# Substitutions in a minibinder against a DUF488 family protein

A tryptophan on one of the target's helices is the most distinctive residue of this site, offering both a broad aromatic face and a hydrogen-bond donor. The target is a DUF488 family protein from a Dehalococcoidia bacterium, possibly a single domain of it, and the binder has 64 residues. All structures and binding outcomes here come from computation, not from measurement.

Target sequence: MTEQSEVHIETGSVYHPPDEPFPRLLVMRRWPRGVAKGAVDQWERDLGPSDELRKAYLAGEVDWPAFASRYRAEMAERLSLVAWAAGMARTTGVTLLCGSHPESECHRSILADLIREYLTAEG

Starting binder: MSKEEKKKLLIDLHIALLAFAWNNGKYSEEAKKALNEMRKAIDEGDEDKAFDIFVKEFKKLLSQ

Predicted starting complex, target first:
């Protein structure tokens, strides 16, 4: 008997969400302007970067590689939440939403990587 | 059971409850509210409250 267990992780903008049937997790500390409560299934504030880190990045005090490194360190202190998101990815799938662009320079893609790393290490 | 072990169990129970509601078409606004209350109890370290919410909501979803 062959059992297929698939992990589904999508990322997208909360303003232009992917059309996927997975729970929509808003991974920002602040609720974005113009977003209705019904657009989000779970609000995961602590899976977003700290206000301190976000402000430092916007002020140009840290570049993207430094931001990514510090965000990963912040998520290491919240490993139970990363574990929760990984569990959701294995059961329902997840769509990780935030408001920033570009996709390649957004914490949602780093978080997707962290979830995949967690699942690999678990196995 | 240590406090860390209880938290891990409750996180797993929260995943299970949400996945059950979602995958069975039972993720209503009422279910979402109960899940959020359970999550808040977990985050606050109120394990008894979190578990009580889980049991109550799971029984309710099973009866639907």
């Amino acid at each position: 008997m062959t059992e297929q267990s698939e992990v589904h992780i999508e990322t997208g903008s909360v303003y232009h969400p992917p059309d996927e049937p997975f729970p929509r997790l808003l991974v920002m500390r602040r609720w974005p302007r113009g977003v209705a409560k019904g657009a989000v299934d779970q609000w995961e504030r602590d899976l977003g970067p700290s206000d301190e880190l976000r402000k430092a990045y916007l002020a140009g005090e840290v570049d993207w590689p430094a931001f990514a490194s510090r965000y990963r360190a912040e998520m290491a202190e919240r490993l139970s939440l990363v574990a929760w998101a990984a569990g959701m990815a294995r059961t329902t799938g997840v769509t990780l939403l935030c408001g920033s662009h570009p996709e390649s320079e957004c914490h949602r893609s780093i978080l997707a990587d962290l979830i995949r790393e967690y699942l690999t290490a678990e196995g | 059971m240590s406090k860390e072990e209880k938290k891990k169990l409750l996180i797993d129970l929260h995943i299970a409850l949400l996945a059950f509601a979602w995958n069975n078409g039972k993720y209503s606004e009422e279910a979402k509210k109960a899940l959020n209350e359970m999550r808040k109890a977990i985050d606050e370290g109120d394990e008894d409250k979190a578990f009580d919410i889980f049991v109550k909501e799971f029984k309710k979803l099973l009866s639907q």

The tryptophan is Trp84. Binder helix 1 runs past it and the target's Gly87 and Met88, while the following loop and helix 2 meet the target's Val40, Asp41, Gln42 and Glu44. Each mutant is made from the working design, the best so far, and compared with it. All substitutions are in the binder.

## Mutant 1: Leu18→Gln

Leu18, in helix 1, rests against target Gln42 and Met88. The mutant is predicted to bind far more weakly. Glutamine only grazes the target, while binder Ile15 loses target Met88 and binder Tyr27 loses its hydrogen bond to the target Asp41 backbone. In these surroundings, the amide apparently gives up nonpolar contact without finding a polar partner.

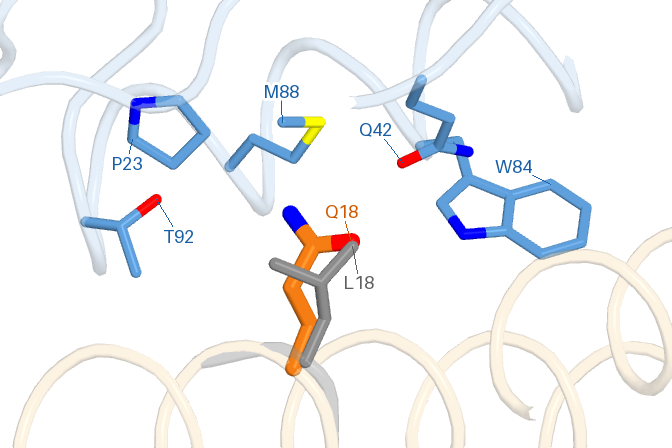
Leu18→Gln near target Gln42, Trp84 and Met88, with the old side chain gray, the new one orange and target residues blue. Dashes in these pictures mark polar contacts in a single prediction; a bond that most other predictions lack is treated as absent in the text.

## Mutant 2: Leu18→Ile, Asn23→Asp, Arg39→Gln

Leu18 contacts target Gln42 and Met88, and Asn23 brushes target Thr91 and Thr92. Arg39, in helix 2, forms a salt bridge with target Glu44 and lies against Trp84. This combination ranks far worse. Ile18 reaches target Trp84 and Met88, but Asp23 has no stable partner and Gln39 makes only faint contact. Losing the Glu44 salt bridge is a plausible cause, though it is not isolated.

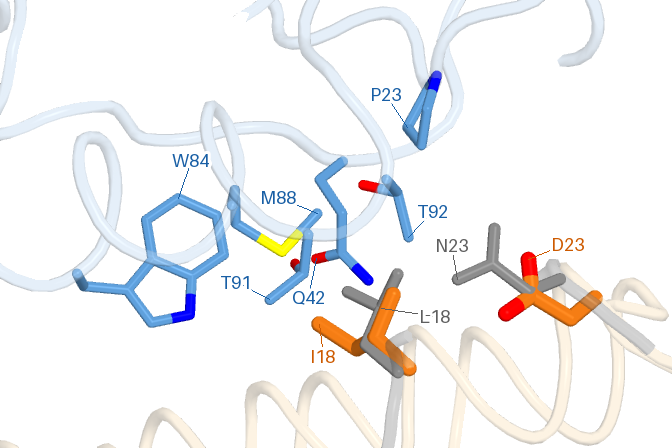
Leu18→Ile and Asn23→Asp with target Gln42, Trp84, Met88, Thr91 and Thr92.

## Mutant 3: Arg39→Lys

Arg39 links target Glu44 and Trp84. Its replacement is predicted to be tolerated, with no clear gain. Lysine keeps both interactions, suggesting that a long, positively charged side chain suffices, although binder Ile15 and Leu18 slip off target Met88. The starting binder remains the working design.

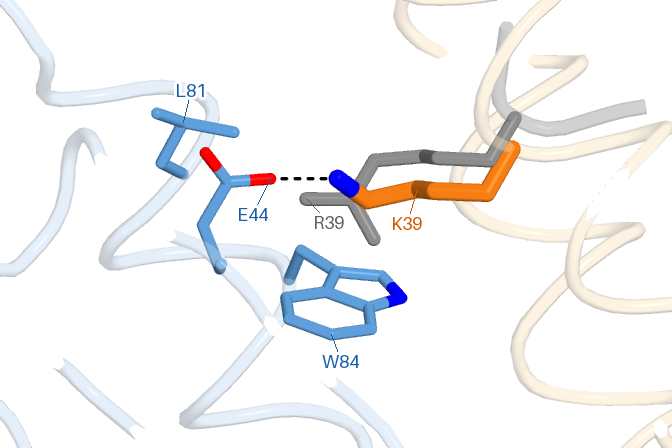
Arg39→Lys beside target Glu44, Leu81 and Trp84.

## Mutant 4: Ile15→Lys

Ile15, in helix 1, covers target Trp84, Gly87 and Met88. The predicted effect is strongly negative. Lysine still meets Trp84 and Met88 but leaves Gly87, and binder His14 loses its hold on Trp84. A charged group is probably costly against this largely nonpolar patch.

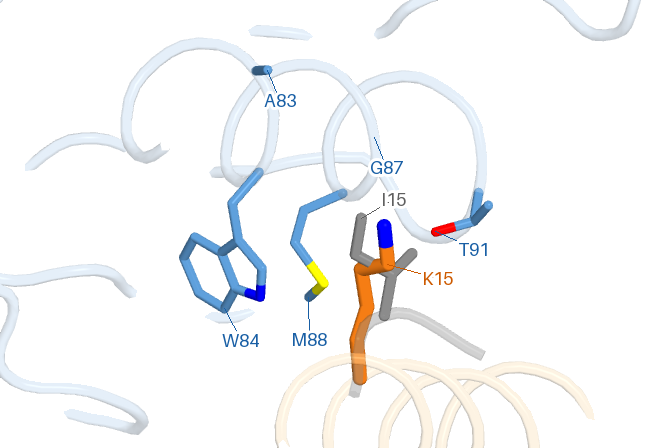
Ile15→Lys facing target Trp84, Gly87 and Met88.

## Mutant 5: Leu18→Lys, Asn36→Phe, Arg39→His

Leu18 touches target Gln42 and Met88, Asn36 in helix 2 hydrogen-bonds to that Gln42, and Arg39 engages target Glu44 and Trp84. The set is predicted to be severely damaging. The binder cannot be placed reliably, so its new contacts are unknown. Burying a charge at position 18 and shortening residue 39 could both contribute.

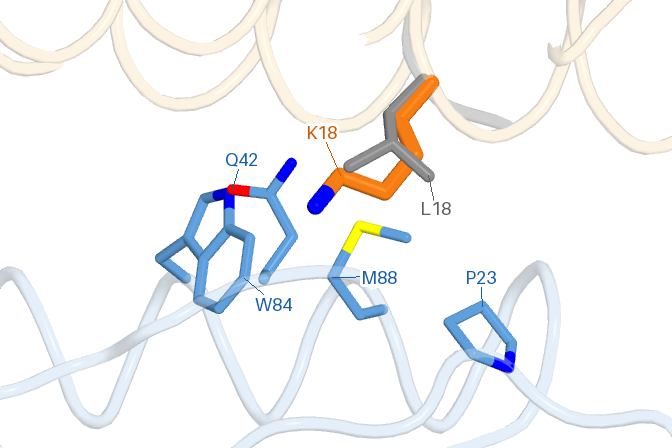
Leu18→Lys, overlaid on the earlier design's pose, near target Gln42, Trp84 and Met88.

## Mutant 6: Leu18→Arg, Tyr27→Ala, Lys32→Ala

Leu18 sits against target Gln42 and Met88. Tyr27, in the loop, hydrogen-bonds to target Gln42 and the Asp41 backbone, while Lys32 in helix 2 bonds to the target Val40 backbone and touches Asp41. These changes are expected to reduce affinity sharply. No trustworthy arrangement emerges, perhaps because the alanines remove polar anchors while arginine brings charge close to target Met88.

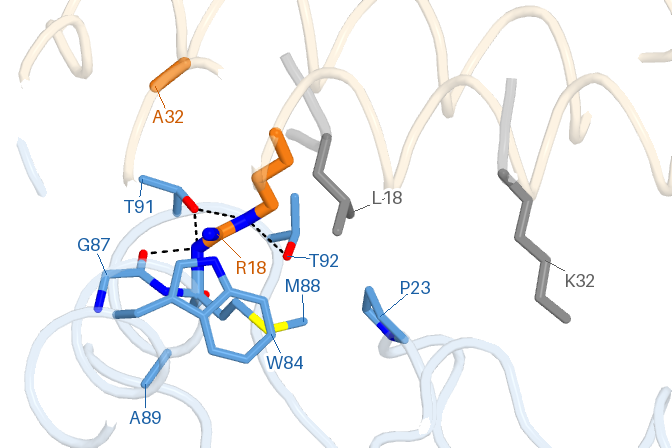
Leu18→Arg and Lys32→Ala, shown with target Pro23, Trp84 and Met88.

## Mutant 7: Asn23→His

Asn23, in helix 1, lightly touches target Thr91 and Thr92. The mutant ranks worse. Histidine nevertheless gains a hydrogen bond to the Thr91 backbone and leans on Thr92, so the contacts do not explain the decline.

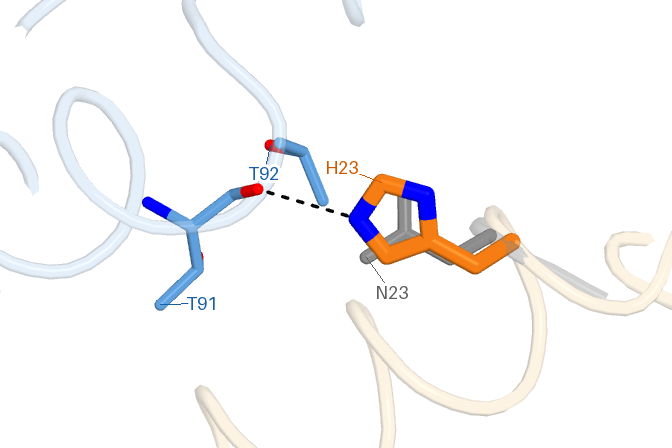
Asn23→His next to target Thr91 and Thr92.

## Mutant 8: Lys7→Ser, Ala19→Asn, Tyr27→Asn

In helix 1, Lys7 skims target Ser80, and Ala19 skims target Thr91 and Thr92. Tyr27 holds target Asp41 and Gln42. Binding is predicted to be much weaker, and the binder's placement is uncertain. Tyrosine has the most contact to lose, but crowding at position 19 is also possible.

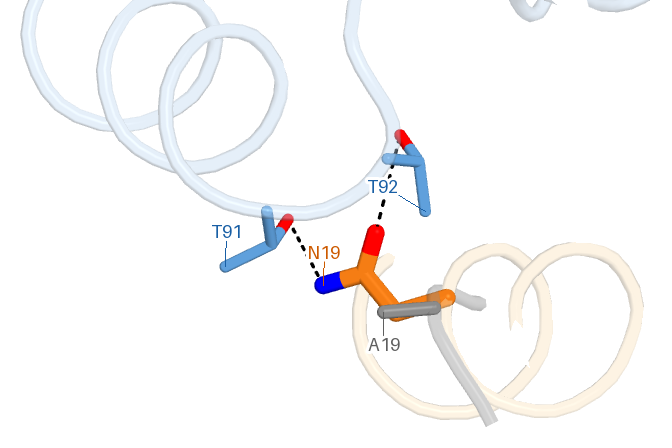
Ala19→Asn near target Thr91 and Thr92.

## Mutant 9: Ile15→Val

Ile15 lies over target Trp84, Gly87 and Met88. The mutant is predicted to bind more tightly. Valine keeps the same partners, so the contacts offer no clear explanation; being one carbon smaller, it may let the two helices fit more comfortably. Val15 enters the working design.

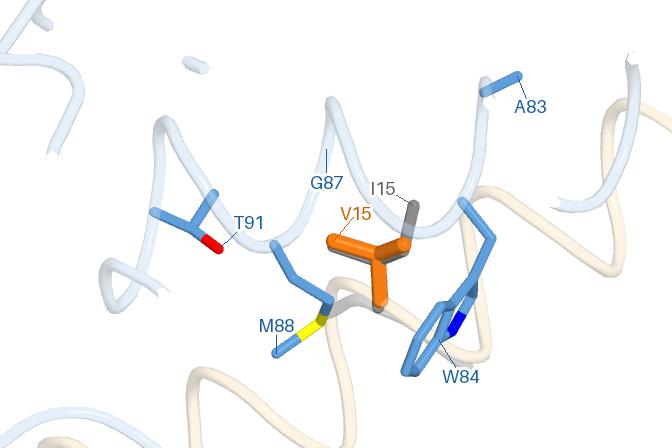
Ile15→Val against target Trp84, Gly87 and Met88.

## Mutant 10: Arg39→Lys

With Val15 present, Arg39 still joins target Glu44 and Trp84. The predicted effect is neutral. Lysine again preserves both interactions, while binder Val15 loses target Met88. The two basic residues appear interchangeable here, and arginine stays.

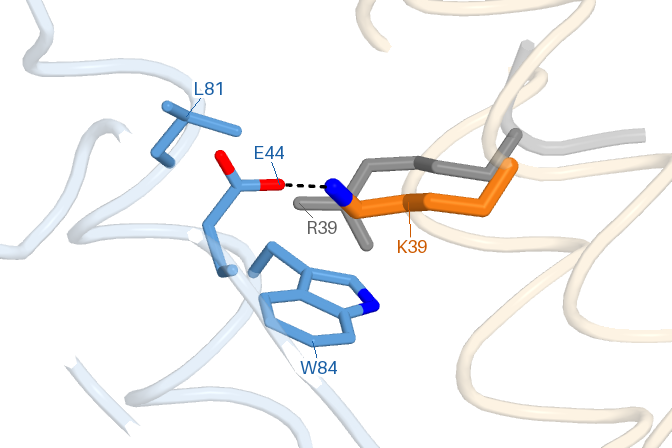
Arg39→Lys with target Glu44, Leu81 and Trp84.

## Mutant 11: Tyr27→Leu, Lys32→Arg, Arg39→Pro

Tyr27 bonds to target Asp41 and Gln42, Lys32 to the target Val40 backbone, and Arg39 pairs with target Glu44 beside Trp84. The mutant ranks far worse. Leu27 touches Asp41 without hydrogen bonding, and Arg32 gains a salt bridge to Asp41 but approaches the positive target Arg24. Pro39 loses the Glu44 bridge and Trp84 contact and may distort helix 2, making it a likely contributor.

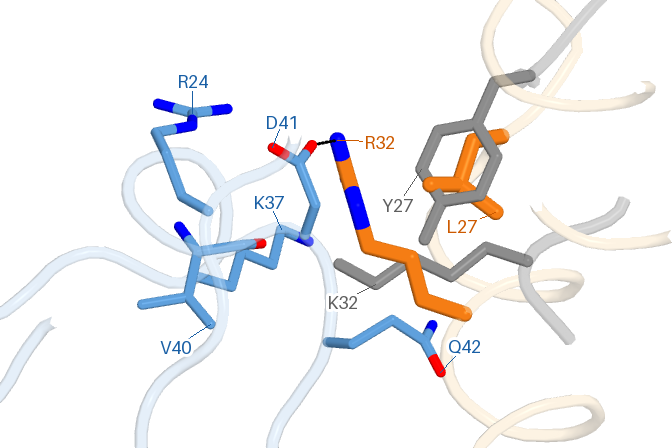
Lys32→Arg and Tyr27→Leu around target Arg24, Val40, Asp41 and Gln42.

## Mutant 12: Leu18→Phe, Tyr27→Phe, Lys32→Arg

Leu18 meets target Gln42 and Met88, while Tyr27 and Lys32 hydrogen-bond along the target's Val40–Gln42 stretch. The combination is predicted to be tolerated, ranking about level, and is not retained. Phe18 extends to target Pro23 and Trp84, Phe27 stays against Asp41 without hydrogen bonds, and Arg32 makes only slight contact. Broader packing may offset the lost polar interactions.

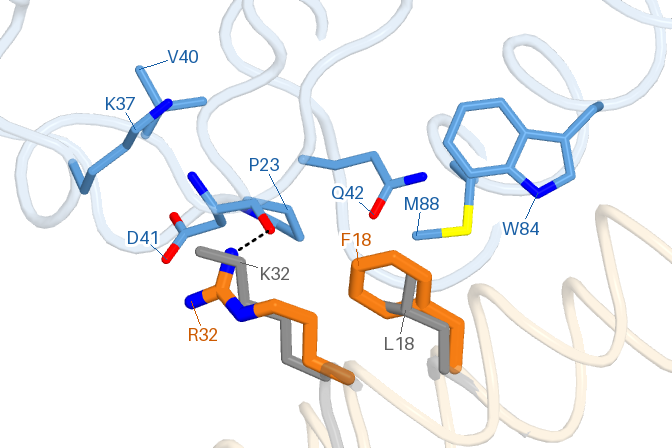
Leu18→Phe and Lys32→Arg with target Pro23, Asp41, Gln42, Trp84 and Met88.

## Mutant 13: Val15→Leu, Leu18→Val, Tyr27→His

Val15 covers target Trp84, Gly87 and Met88, Leu18 contacts target Gln42 and Met88, and Tyr27 holds target Asp41 and Gln42. A large reduction in affinity is expected. Leu15 leaves Trp84, Val18 hardly reaches Met88, and His27 finds no lasting partner. The decline may reflect poorer fit at all three positions.

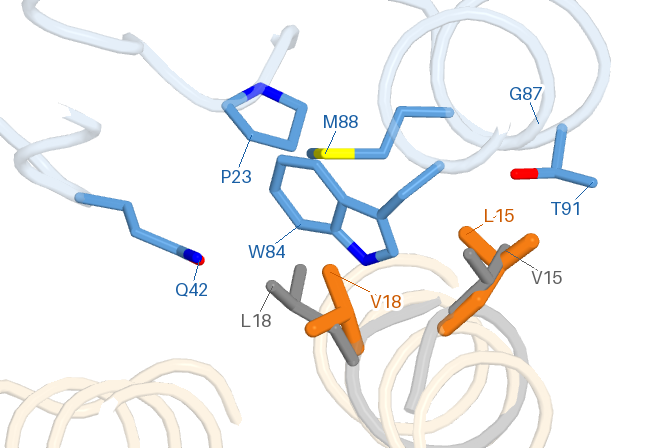
Val15→Leu and Leu18→Val near target Gln42, Trp84, Gly87 and Met88.

## Mutant 14: His14→Gly, Leu18→Gln, Asn36→Asp

His14, in helix 1, rests on target Trp84 and hydrogen-bonds to it. Leu18 contacts target Gln42 and Met88, and Asn36 now only brushes Gln42. Together the substitutions are predicted to be advantageous, and all three join the working design.

Gly14 scarcely touches Trp84, but Gln18 hydrogen-bonds to both Trp84 and Gln42. Binder Lys8 gains a salt bridge with target Glu122, and binder Ile11 reaches target Ala83. Against this, Asp36 sits near the like-charged target Glu44, and binder Trp22 and Tyr27 each give up a hydrogen bond.

Glutamine alone ranks far worse in mutant 1, so its value seems to depend on its surroundings. Removing histidine may free Trp84 to bond with it, but no mutant separates this from the effects of Asp36 or the earlier Val15.

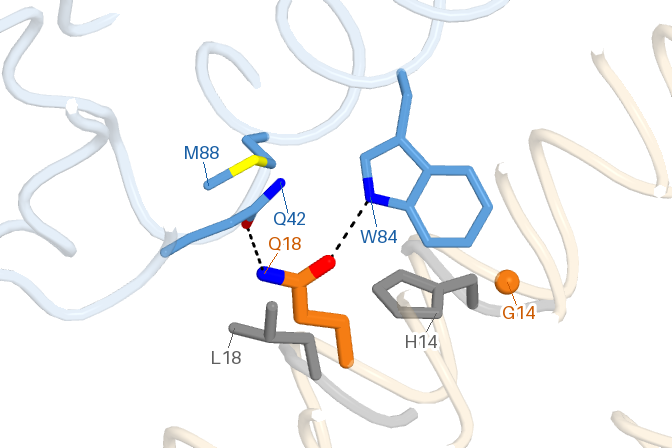
Leu18→Gln and His14→Gly with target Gln42, Trp84 and Met88.

## Mutant 15: Lys7→Val, Lys32→Arg, Asp43→Tyr

Lys7 grazes target Ser80, and Lys32 grazes target Val40 and Asp41. Asp43, in helix 2, forms a salt bridge with target Arg78 and a hydrogen bond with Ser80, close to the negative target Asp46. The ranking is essentially unchanged, and the working design stands. Val7 and Arg32 make little or no contact, while Tyr43 lies against target Arg78 and Leu81. Packing and relief of repulsion may compensate for the lost polar bonds.

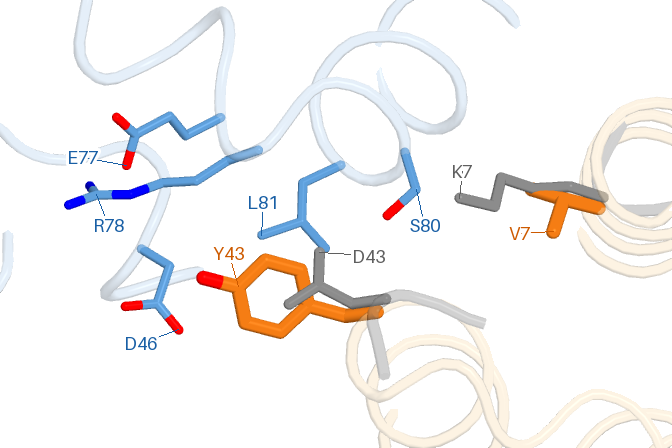
Asp43→Tyr and Lys7→Val with target Asp46, Arg78, Ser80 and Leu81.

## Mutant 16: Lys8→His, Tyr27→Arg, Ile42→Arg

Lys8, in helix 1, pairs with target Glu122, Tyr27 holds target Asp41, and Ile42 in helix 2 touches target Trp84. The predicted effect is strongly negative. His8 has no persistent contact, Arg27 approaches the like-charged target Arg24, and Arg42 only skims target Leu81. Binder Gln18 and Leu35 also lose their interactions with Trp84. Disrupted packing around the tryptophan and added repulsion probably both matter.

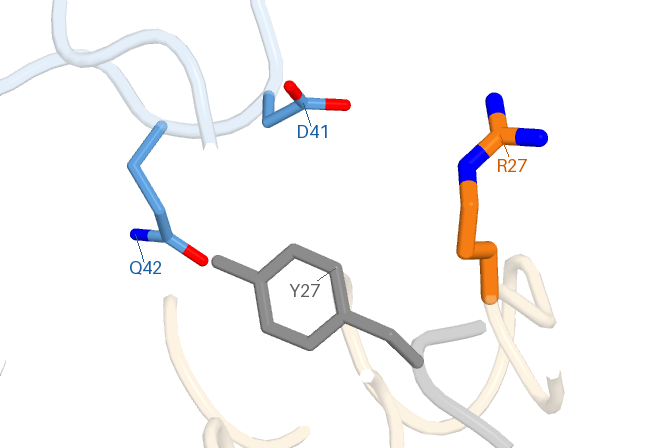
Tyr27→Arg near target Asp41 and Gln42.

## The final design

Mutant 14 is the best overall, carrying His14→Gly, Ile15→Val, Leu18→Gln and Asn36→Asp. It ranks far better than the starting binder, and its interface is predicted with confidence.

Final binder: MSKEEKKKLLIDLGVALQAFAWNNGKYSEEAKKALDEMRKAIDEGDEDKAFDIFVKEFKKLLSQ

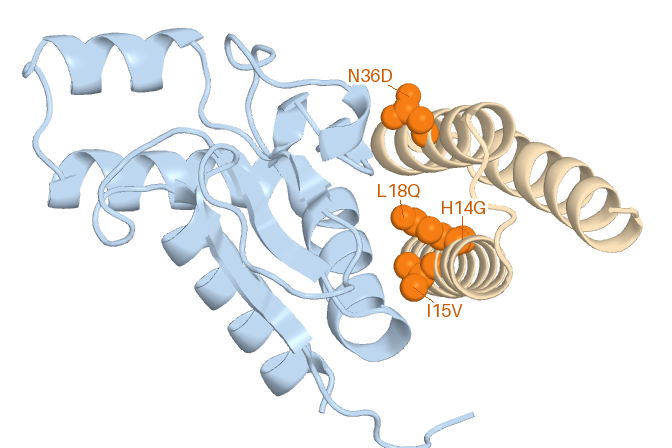
The whole final complex, with the target pale blue, the binder pale orange and side chains that differ from the start as orange spheres.

## What this target wants from a binder

The predictions favor enclosing target Trp84 with nonpolar side chains from both helices, here binder Ile11, Val15, Leu35, Met38 and Ile42. Position 15 does best with the compact valine. Position 18 accepts leucine or phenylalanine in designs with His14, while glutamine is favored alongside Gly14, Val15 and Asp36, where it bonds to target Gln42 and Trp84.

Position 39 appears to need arginine or lysine to reach target Glu44. At position 27, tyrosine suits target Asp41, and phenylalanine is the only replacement seen in a tolerated mutant. Binder Trp22 covers target Phe22, Pro23, Asp41 and Thr92 in the model, though it is never substituted. At the edge, binder Lys8, Asp12 and Asp43 pair with target Glu122, Arg90 and Arg78, respectively, although position 43 can also accommodate tyrosine.

The predictions disfavor lysine at position 15 and histidine at 23. On the less certain evidence of combined substitutions, they also argue against positive charge at 18, 27 or 42 and against losing the long basic side chain at 39.